User: The target is a UPF0033 domain-containing protein: MVEKTFDYTGLKCPMPVLKTKKELKNLSSGQVIEVISDDVGAKKDIPALLNKIGDELVELREDNGNLIFIIKKA
The starting binder is a nanobody: EVQLLESGGGLVQPGGSLRLSCAASGFDFDDFFMSWVRQAPGKGPEWVSGILGEIDHTYYADSVKGRFTISRDNSKNTLYLQMNSLRAEDTAVYYCAKGFPLPESIGLDYYRGQGTLVTVSS

The two are predicted to dock like this:
């Protein structure tokens, strides 16, 4: 169940990845968030961040020019 | 305490090159977004380039893309900006910064050094 949705549409690199990083620090293990971005760079940056810090990308989908990331805190 | 000390500024002719350095201390250098920000006389600050240390990704403003290269040396806690093909409009005080200086950054930590002057003039 998604705990919270963060709408970062309109923000350009590097803001979507930086804000995602900040919000992940506020999560406990097992919590799930949704992050929305329309910045093409986030498609590479957010998965790379998650891999480095060890959190899970549960789903990435594209919808009407938006990228939707479902992220689970490990 | 966070300390950022810029160096390497000076007077250079158009088309020339300079390399700026920023010695950082007081924080985990590779855990933060690091930026170069410049401010021309009488103008507001302009973000130039940044690096997100965790994923080693670099970012550039369109005005400098292809001419400037940001890099770092984690063993020396030092951030660099290689500036090539300099133009008169690059004249500014250049600041090393921990963070990102745009209004969207409200709630994110931001700290900058004292700056180093770059003058590009014939």
Where do they meet?

Expert: The site is mostly helical. Target C13, P14, M15, V17 and L18 form a hydrophobic patch, with K19, K21 and K22 alongside, and another helical stretch supplies D45, A48 and L49. All three binder CDR loops take part. Numbering is sequential along each chain, not by an antibody scheme. Every structure and outcome here reflects a model's prediction, not a laboratory measurement.

User: Binder E104 in CDR3 touches target L11 and M15 and has a backbone hydrogen bond to K19. What does E104D do?

Expert: It is predicted to be tolerated. D104 trades those contacts for a salt bridge with target K19, perhaps an even exchange. The start remains the running best.

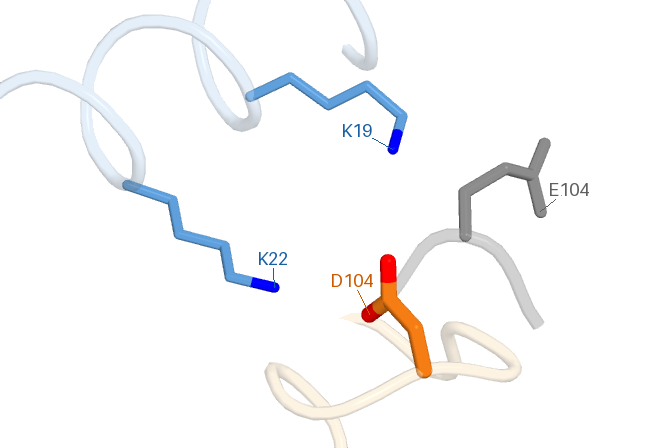
E104D near target K19 and K22, with the old binder laid onto the new pose, the old side chain gray, the new one orange and target residues blue. Each close-up shows one of several predicted models, with close polar atoms joined by dashes; only those that persist from model to model count as bonds in the text.

User: In CDR2, E54 pairs with target K21, and H57 hydrogen-bonds to target D45. What about E54D/H57R?

Expert: The predicted effect is neutral, so neither is kept. D54 retains the K21 salt bridge and touches target L49, while R57 bridges to D45. Both target charges still have partners, which may explain the tie.

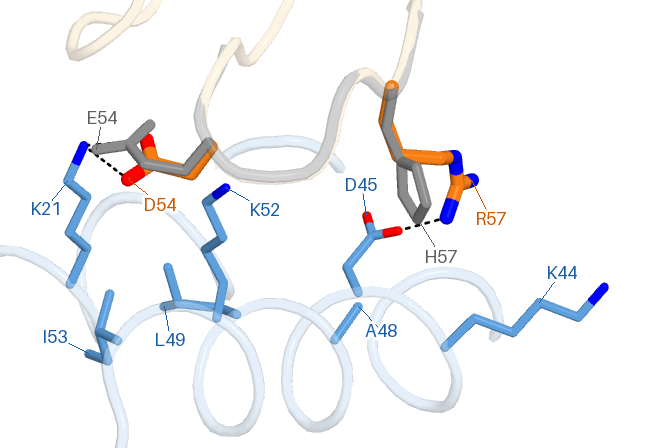
E54D/H57R with target K21, D45, L49 and their neighbors.

User: Binder Y59 rests on target C13 and P14 and hydrogen-bonds to D45. How does E54H/Y59N fare, changing K21's partner too?

Expert: This design is far less likely to bind, by the model, and has no reliable pose. Losing the acid, the aromatic ring or both could be responsible.

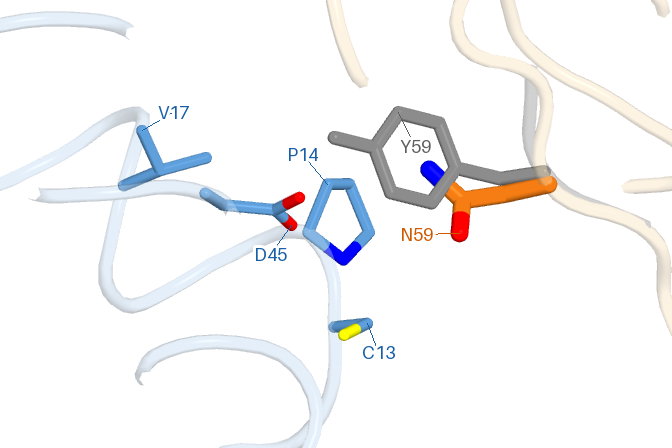
Y59N laid onto the earlier design's pose, with target C13, P14, V17 and D45.

User: And D31Y/I55Y? Binder D31 has a backbone hydrogen bond to target K21, and I55 lies against target D45, A48 and L49.

Expert: The pair is predicted to be severely damaging. The model cannot place the binder with confidence. Tyrosine may be too bulky at 55, though the mutations cannot be separated.

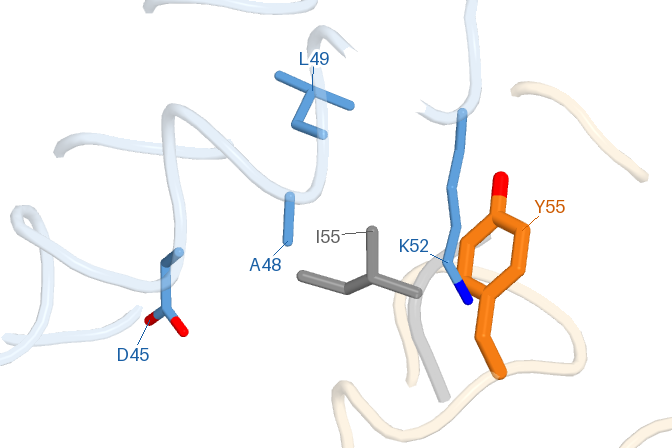
I55Y beside target D45, A48, L49 and K52.

User: F33 in CDR1 covers target P14 and L18, and G107 in CDR3 has a backbone hydrogen bond to target K22. What follows from F33V/G107D?

Expert: Binding is predicted to be much weaker, and no dependable pose emerges. Valine may leave the patch underfilled, and replacing glycine could strain the loop.

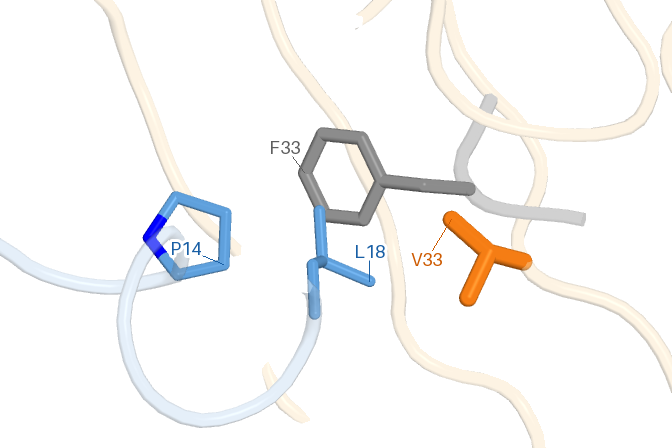
F33V with target P14 and L18.

User: What about H57R/L102D? H57 contacts target D45, while L102 in CDR3 has no steady partner.

Expert: It is predicted to be advantageous and becomes the running best. R57 forms a salt bridge with D45, and D102 forms one with target K19 while touching M15, although binder E104 loses its packing. Charge matching probably helps. H57R was part of an earlier tie, which hints at L102D without isolating it.

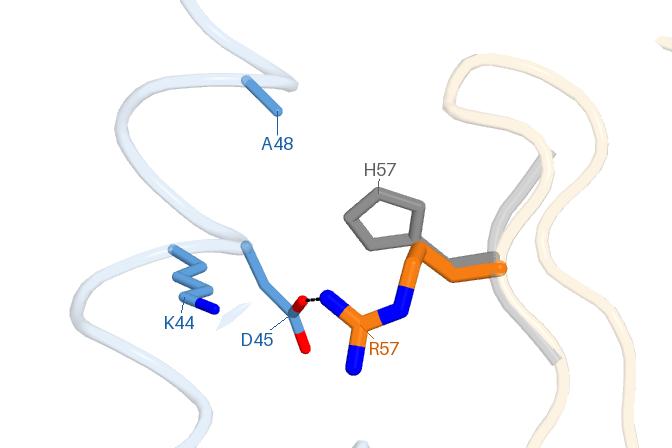
H57R near target K44, D45 and A48.

User: Binder E104 now has a salt bridge with target K19. Does E104Q matter?

Expert: Predicted binding hardly changes, so E104 stays. Q104 makes no lasting contact, suggesting the bridge is dispensable, perhaps because binder D102 also pairs with K19.

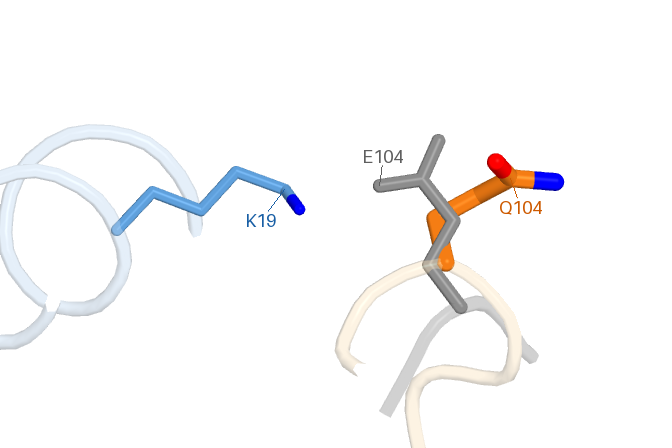
E104Q beside target K19.

User: In CDR3, S105 grazes target K22 and D109 has no steady contact. How does S105E/D109T do?

Expert: The pair is predicted to be tolerated, but is not carried forward. E105 bridges to target K19 and K22, while T109 stays unengaged. Exposed salt bridges may barely repay the cost of displacing water.

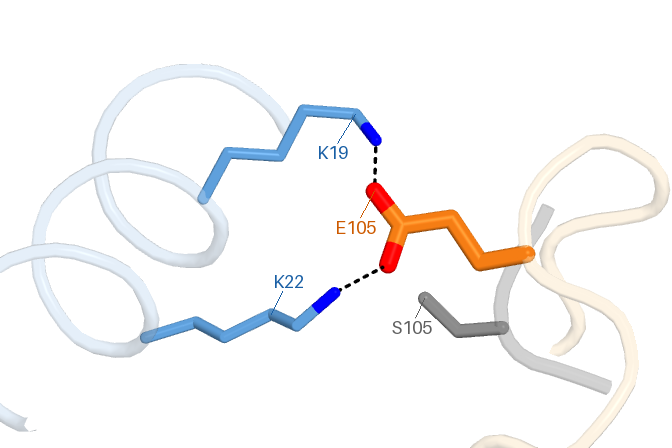
S105E with target K19 and K22.

User: What if E54L replaces the acid paired with target K21?

Expert: The design is about as likely to bind, by the model, and E54 stays. L54 lies against target K21 and K52, so packing on the lysines' carbon chains may make up for the lost charge.

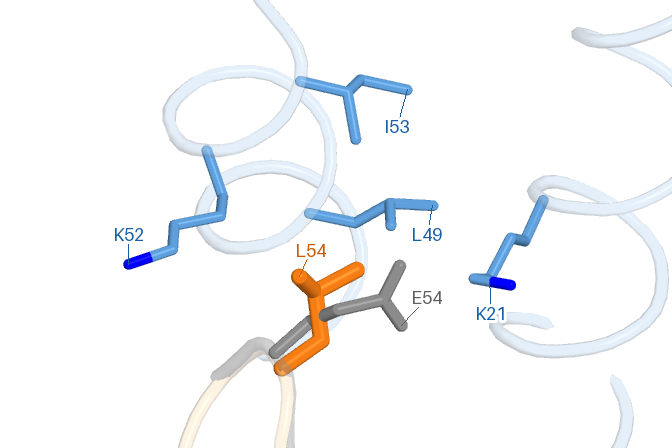
E54L among target K21, L49, K52 and I53.

User: And R57S, at the salt bridge to target D45?

Expert: The predicted effect is neutral, leaving R57 in place. Serine hydrogen-bonds to D45, so a polar partner seems sufficient.

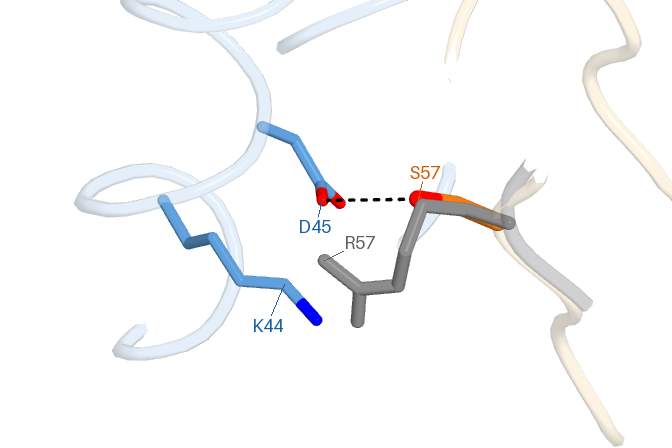
R57S near target K44 and D45.

User: Binder F33 sits on target P14 and L18, and L52 in CDR2 on target V17 and L18. What does F33I/L52H do?

Expert: Its predicted effect is strongly negative, with no trustworthy pose. Removing a ring and adding polarity could each spoil the fit to this hydrophobic patch.

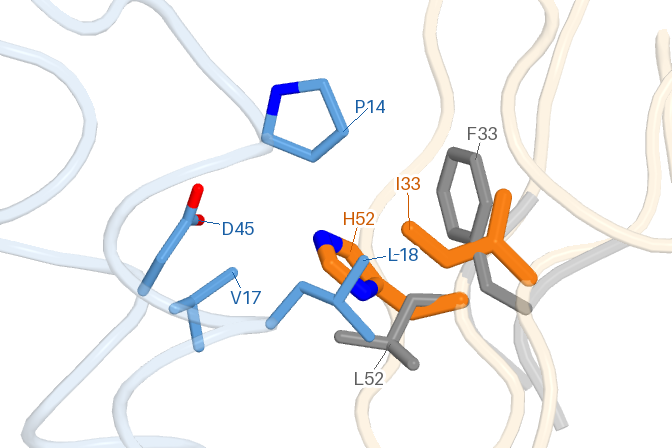
F33I/L52H with target P14, V17, L18 and D45.

User: F32 in CDR1 has no regular contact with the target. What about F32D?

Expert: This design is predicted to bind more tightly and is the new running best. D32 only brushes target K21, and binder E54 gains contact with target L49. These contacts explain little, though an acid may suit the nearby positive charge.

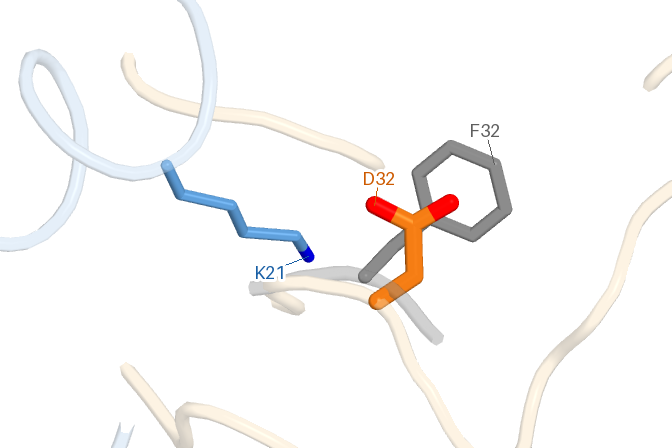
F32D near target K21.

User: Binder E54 now touches target L49 as well as pairing with K21. How is E54D alone?

Expert: It is predicted to be tolerated, with no gain to carry forward. D54 keeps the same contacts, so the shorter acid apparently reaches far enough.

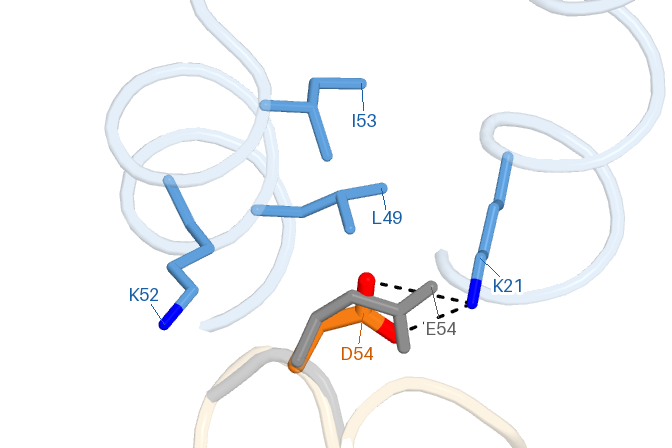
E54D among target K21, L49, K52 and I53.

User: Binder D102 now only skims target M15, and S105 skims M15 and K19. What happens with D102F/S105W?

Expert: The predicted effect is positive, making this the running best. F102 lies across target M15, L18 and K19, and W105 across L18 and K22. Binder R57 also gains packing and a backbone hydrogen bond with target K44. The rings probably bury more nonpolar surface, though neither can be credited alone.

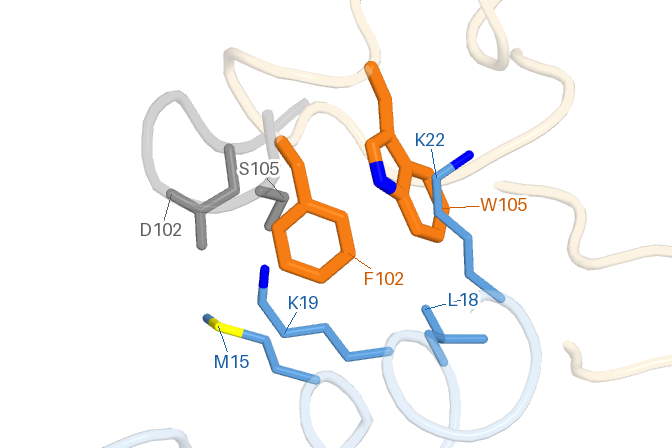
D102F/S105W with target M15, L18, K19 and K22.

User: Binder F33 and F100 both contact target P14 and L18, and F100 also reaches M15. What about F33V/F100S?

Expert: By the model, this design is far less likely to bind. V33 keeps only L18, and S100 has no stable contact. Stripping two rings from around P14 is the likely cause.

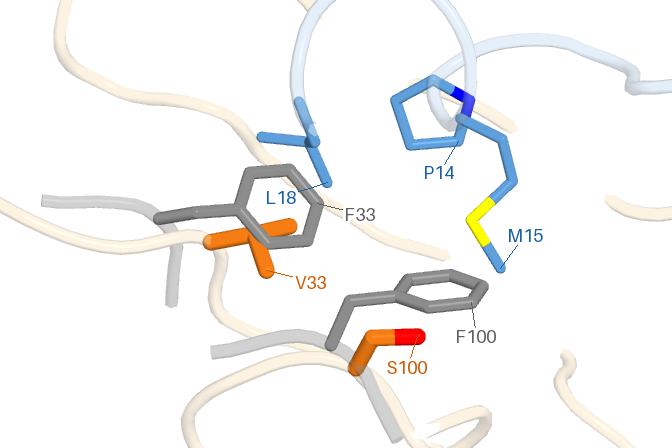
F33V/F100S with target P14, M15 and L18.

User: In the running best, D109 has a salt bridge with target K22. What does D109R do?

Expert: It is predicted to be damaging. R109 finds no steady partner, binder W47 loses target P14, and R57 loses target K44. A positive charge probably sits poorly near K22.

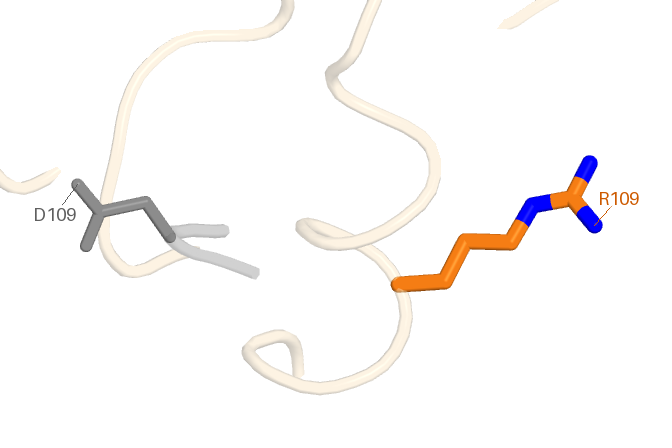
D109R, with the old binder laid onto the new pose and no target residue close enough to draw.

User: And L52T/D109N, where L52 touches target V17 and D109 pairs with K22?

Expert: This design is predicted to bind far more weakly, and its placement is uncertain. It may suffer from poorer hydrophobic packing, the missing charge or both.

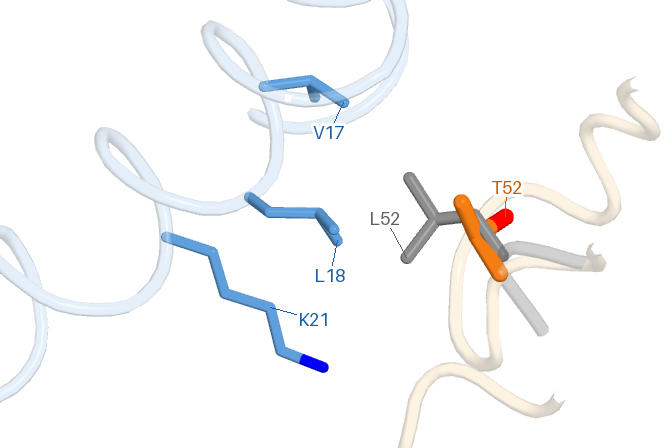
L52T near target V17, L18 and K21.

User: How does F33L fare by itself, at the contact with target P14 and L18?

Expert: It is predicted to be severely damaging. L33 holds L18 but loses P14, and binder L52 slips off target V17. Hydrophobicity alone seems insufficient, probably because a flat aromatic ring fits especially well against proline.

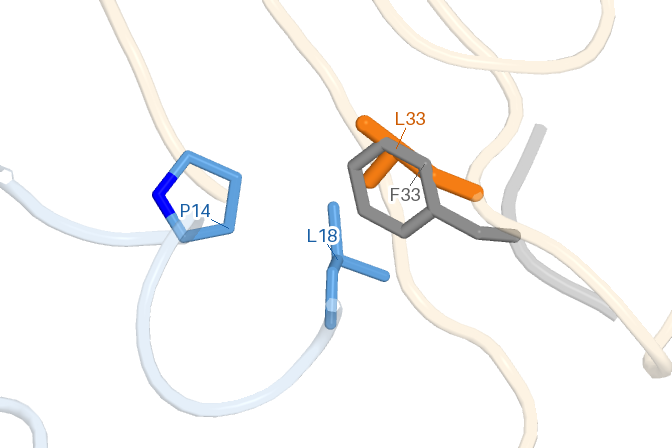
F33L beside target P14 and L18.

User: Binder E54 pairs with target K21 and touches L49 and K52, while I106 in CDR3 has no steady contact. What about E54D/I106D?

Expert: The predicted effect is negative. D54 keeps the K21 bridge and D106 grazes target K22, but binder F102 and E104 both lose target K19. Since E54D is tolerated in an earlier design, I106D may be unsettling CDR3, though it is not tested alone.

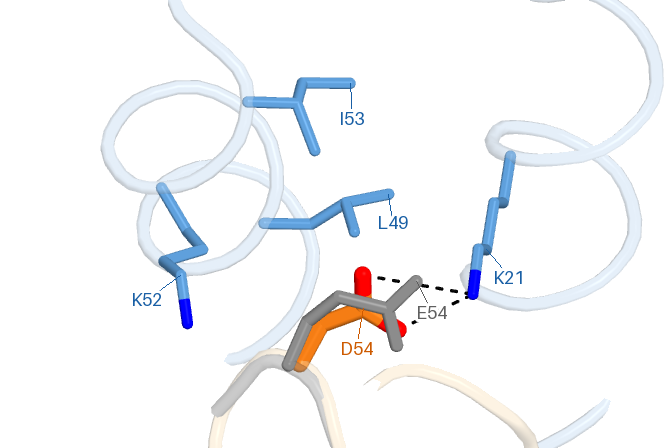
E54D with target K21, L49, K52 and I53.

User: Which design is best overall?

Expert: The one carrying F32D/H57R/L102F/S105W relative to the start, which it is predicted to far surpass in binding: EVQLLESGGGLVQPGGSLRLSCAASGFDFDDDFMSWVRQAPGKGPEWVSGILGEIDRTYYADSVKGRFTISRDNSKNTLYLQMNSLRAEDTAVYYCAKGFPFPEWIGLDYYRGQGTLVTVSS

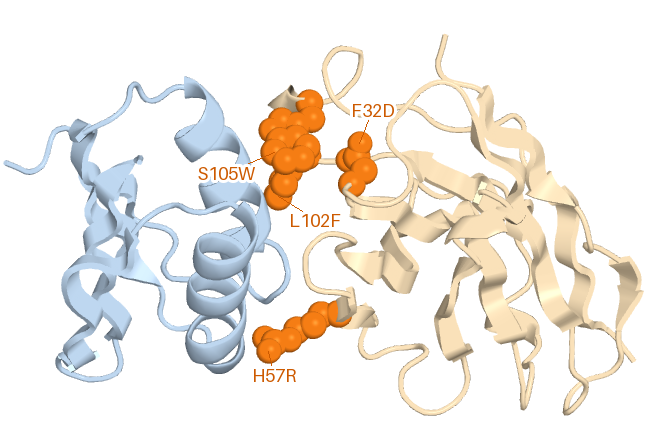
The whole final complex, with the target pale blue, the binder pale orange and side chains that differ from the start as orange spheres.

User: What does this target want from a binder?

Expert: The predictions favor aromatic cover over target P14, M15 and L18. Binder F33 has the clearest support, since even leucine is a poor substitute. Y59, F100, F102 and W105 extend that cover, while aliphatic L52 meets target V17 and I55 meets D45 and A48, although the evidence for these six comes from paired mutations.

Around that core, the predictions favor acids at binder 32 and 109, near target K21 and K22, and a hydrogen-bond donor at 57 for target D45. Positions 54 and 104 are more forgiving: 54 accepts either acid or leucine, and 104 either acid or glutamine. Extra salt bridges do not reliably help.

The changes to avoid are an aliphatic replacement for F33 and arginine at 109. Less certainly, the predictions also disfavor polar residues at 52, small ones at 59 or 100, a bulky ring at 55, and acids at 106 or 107.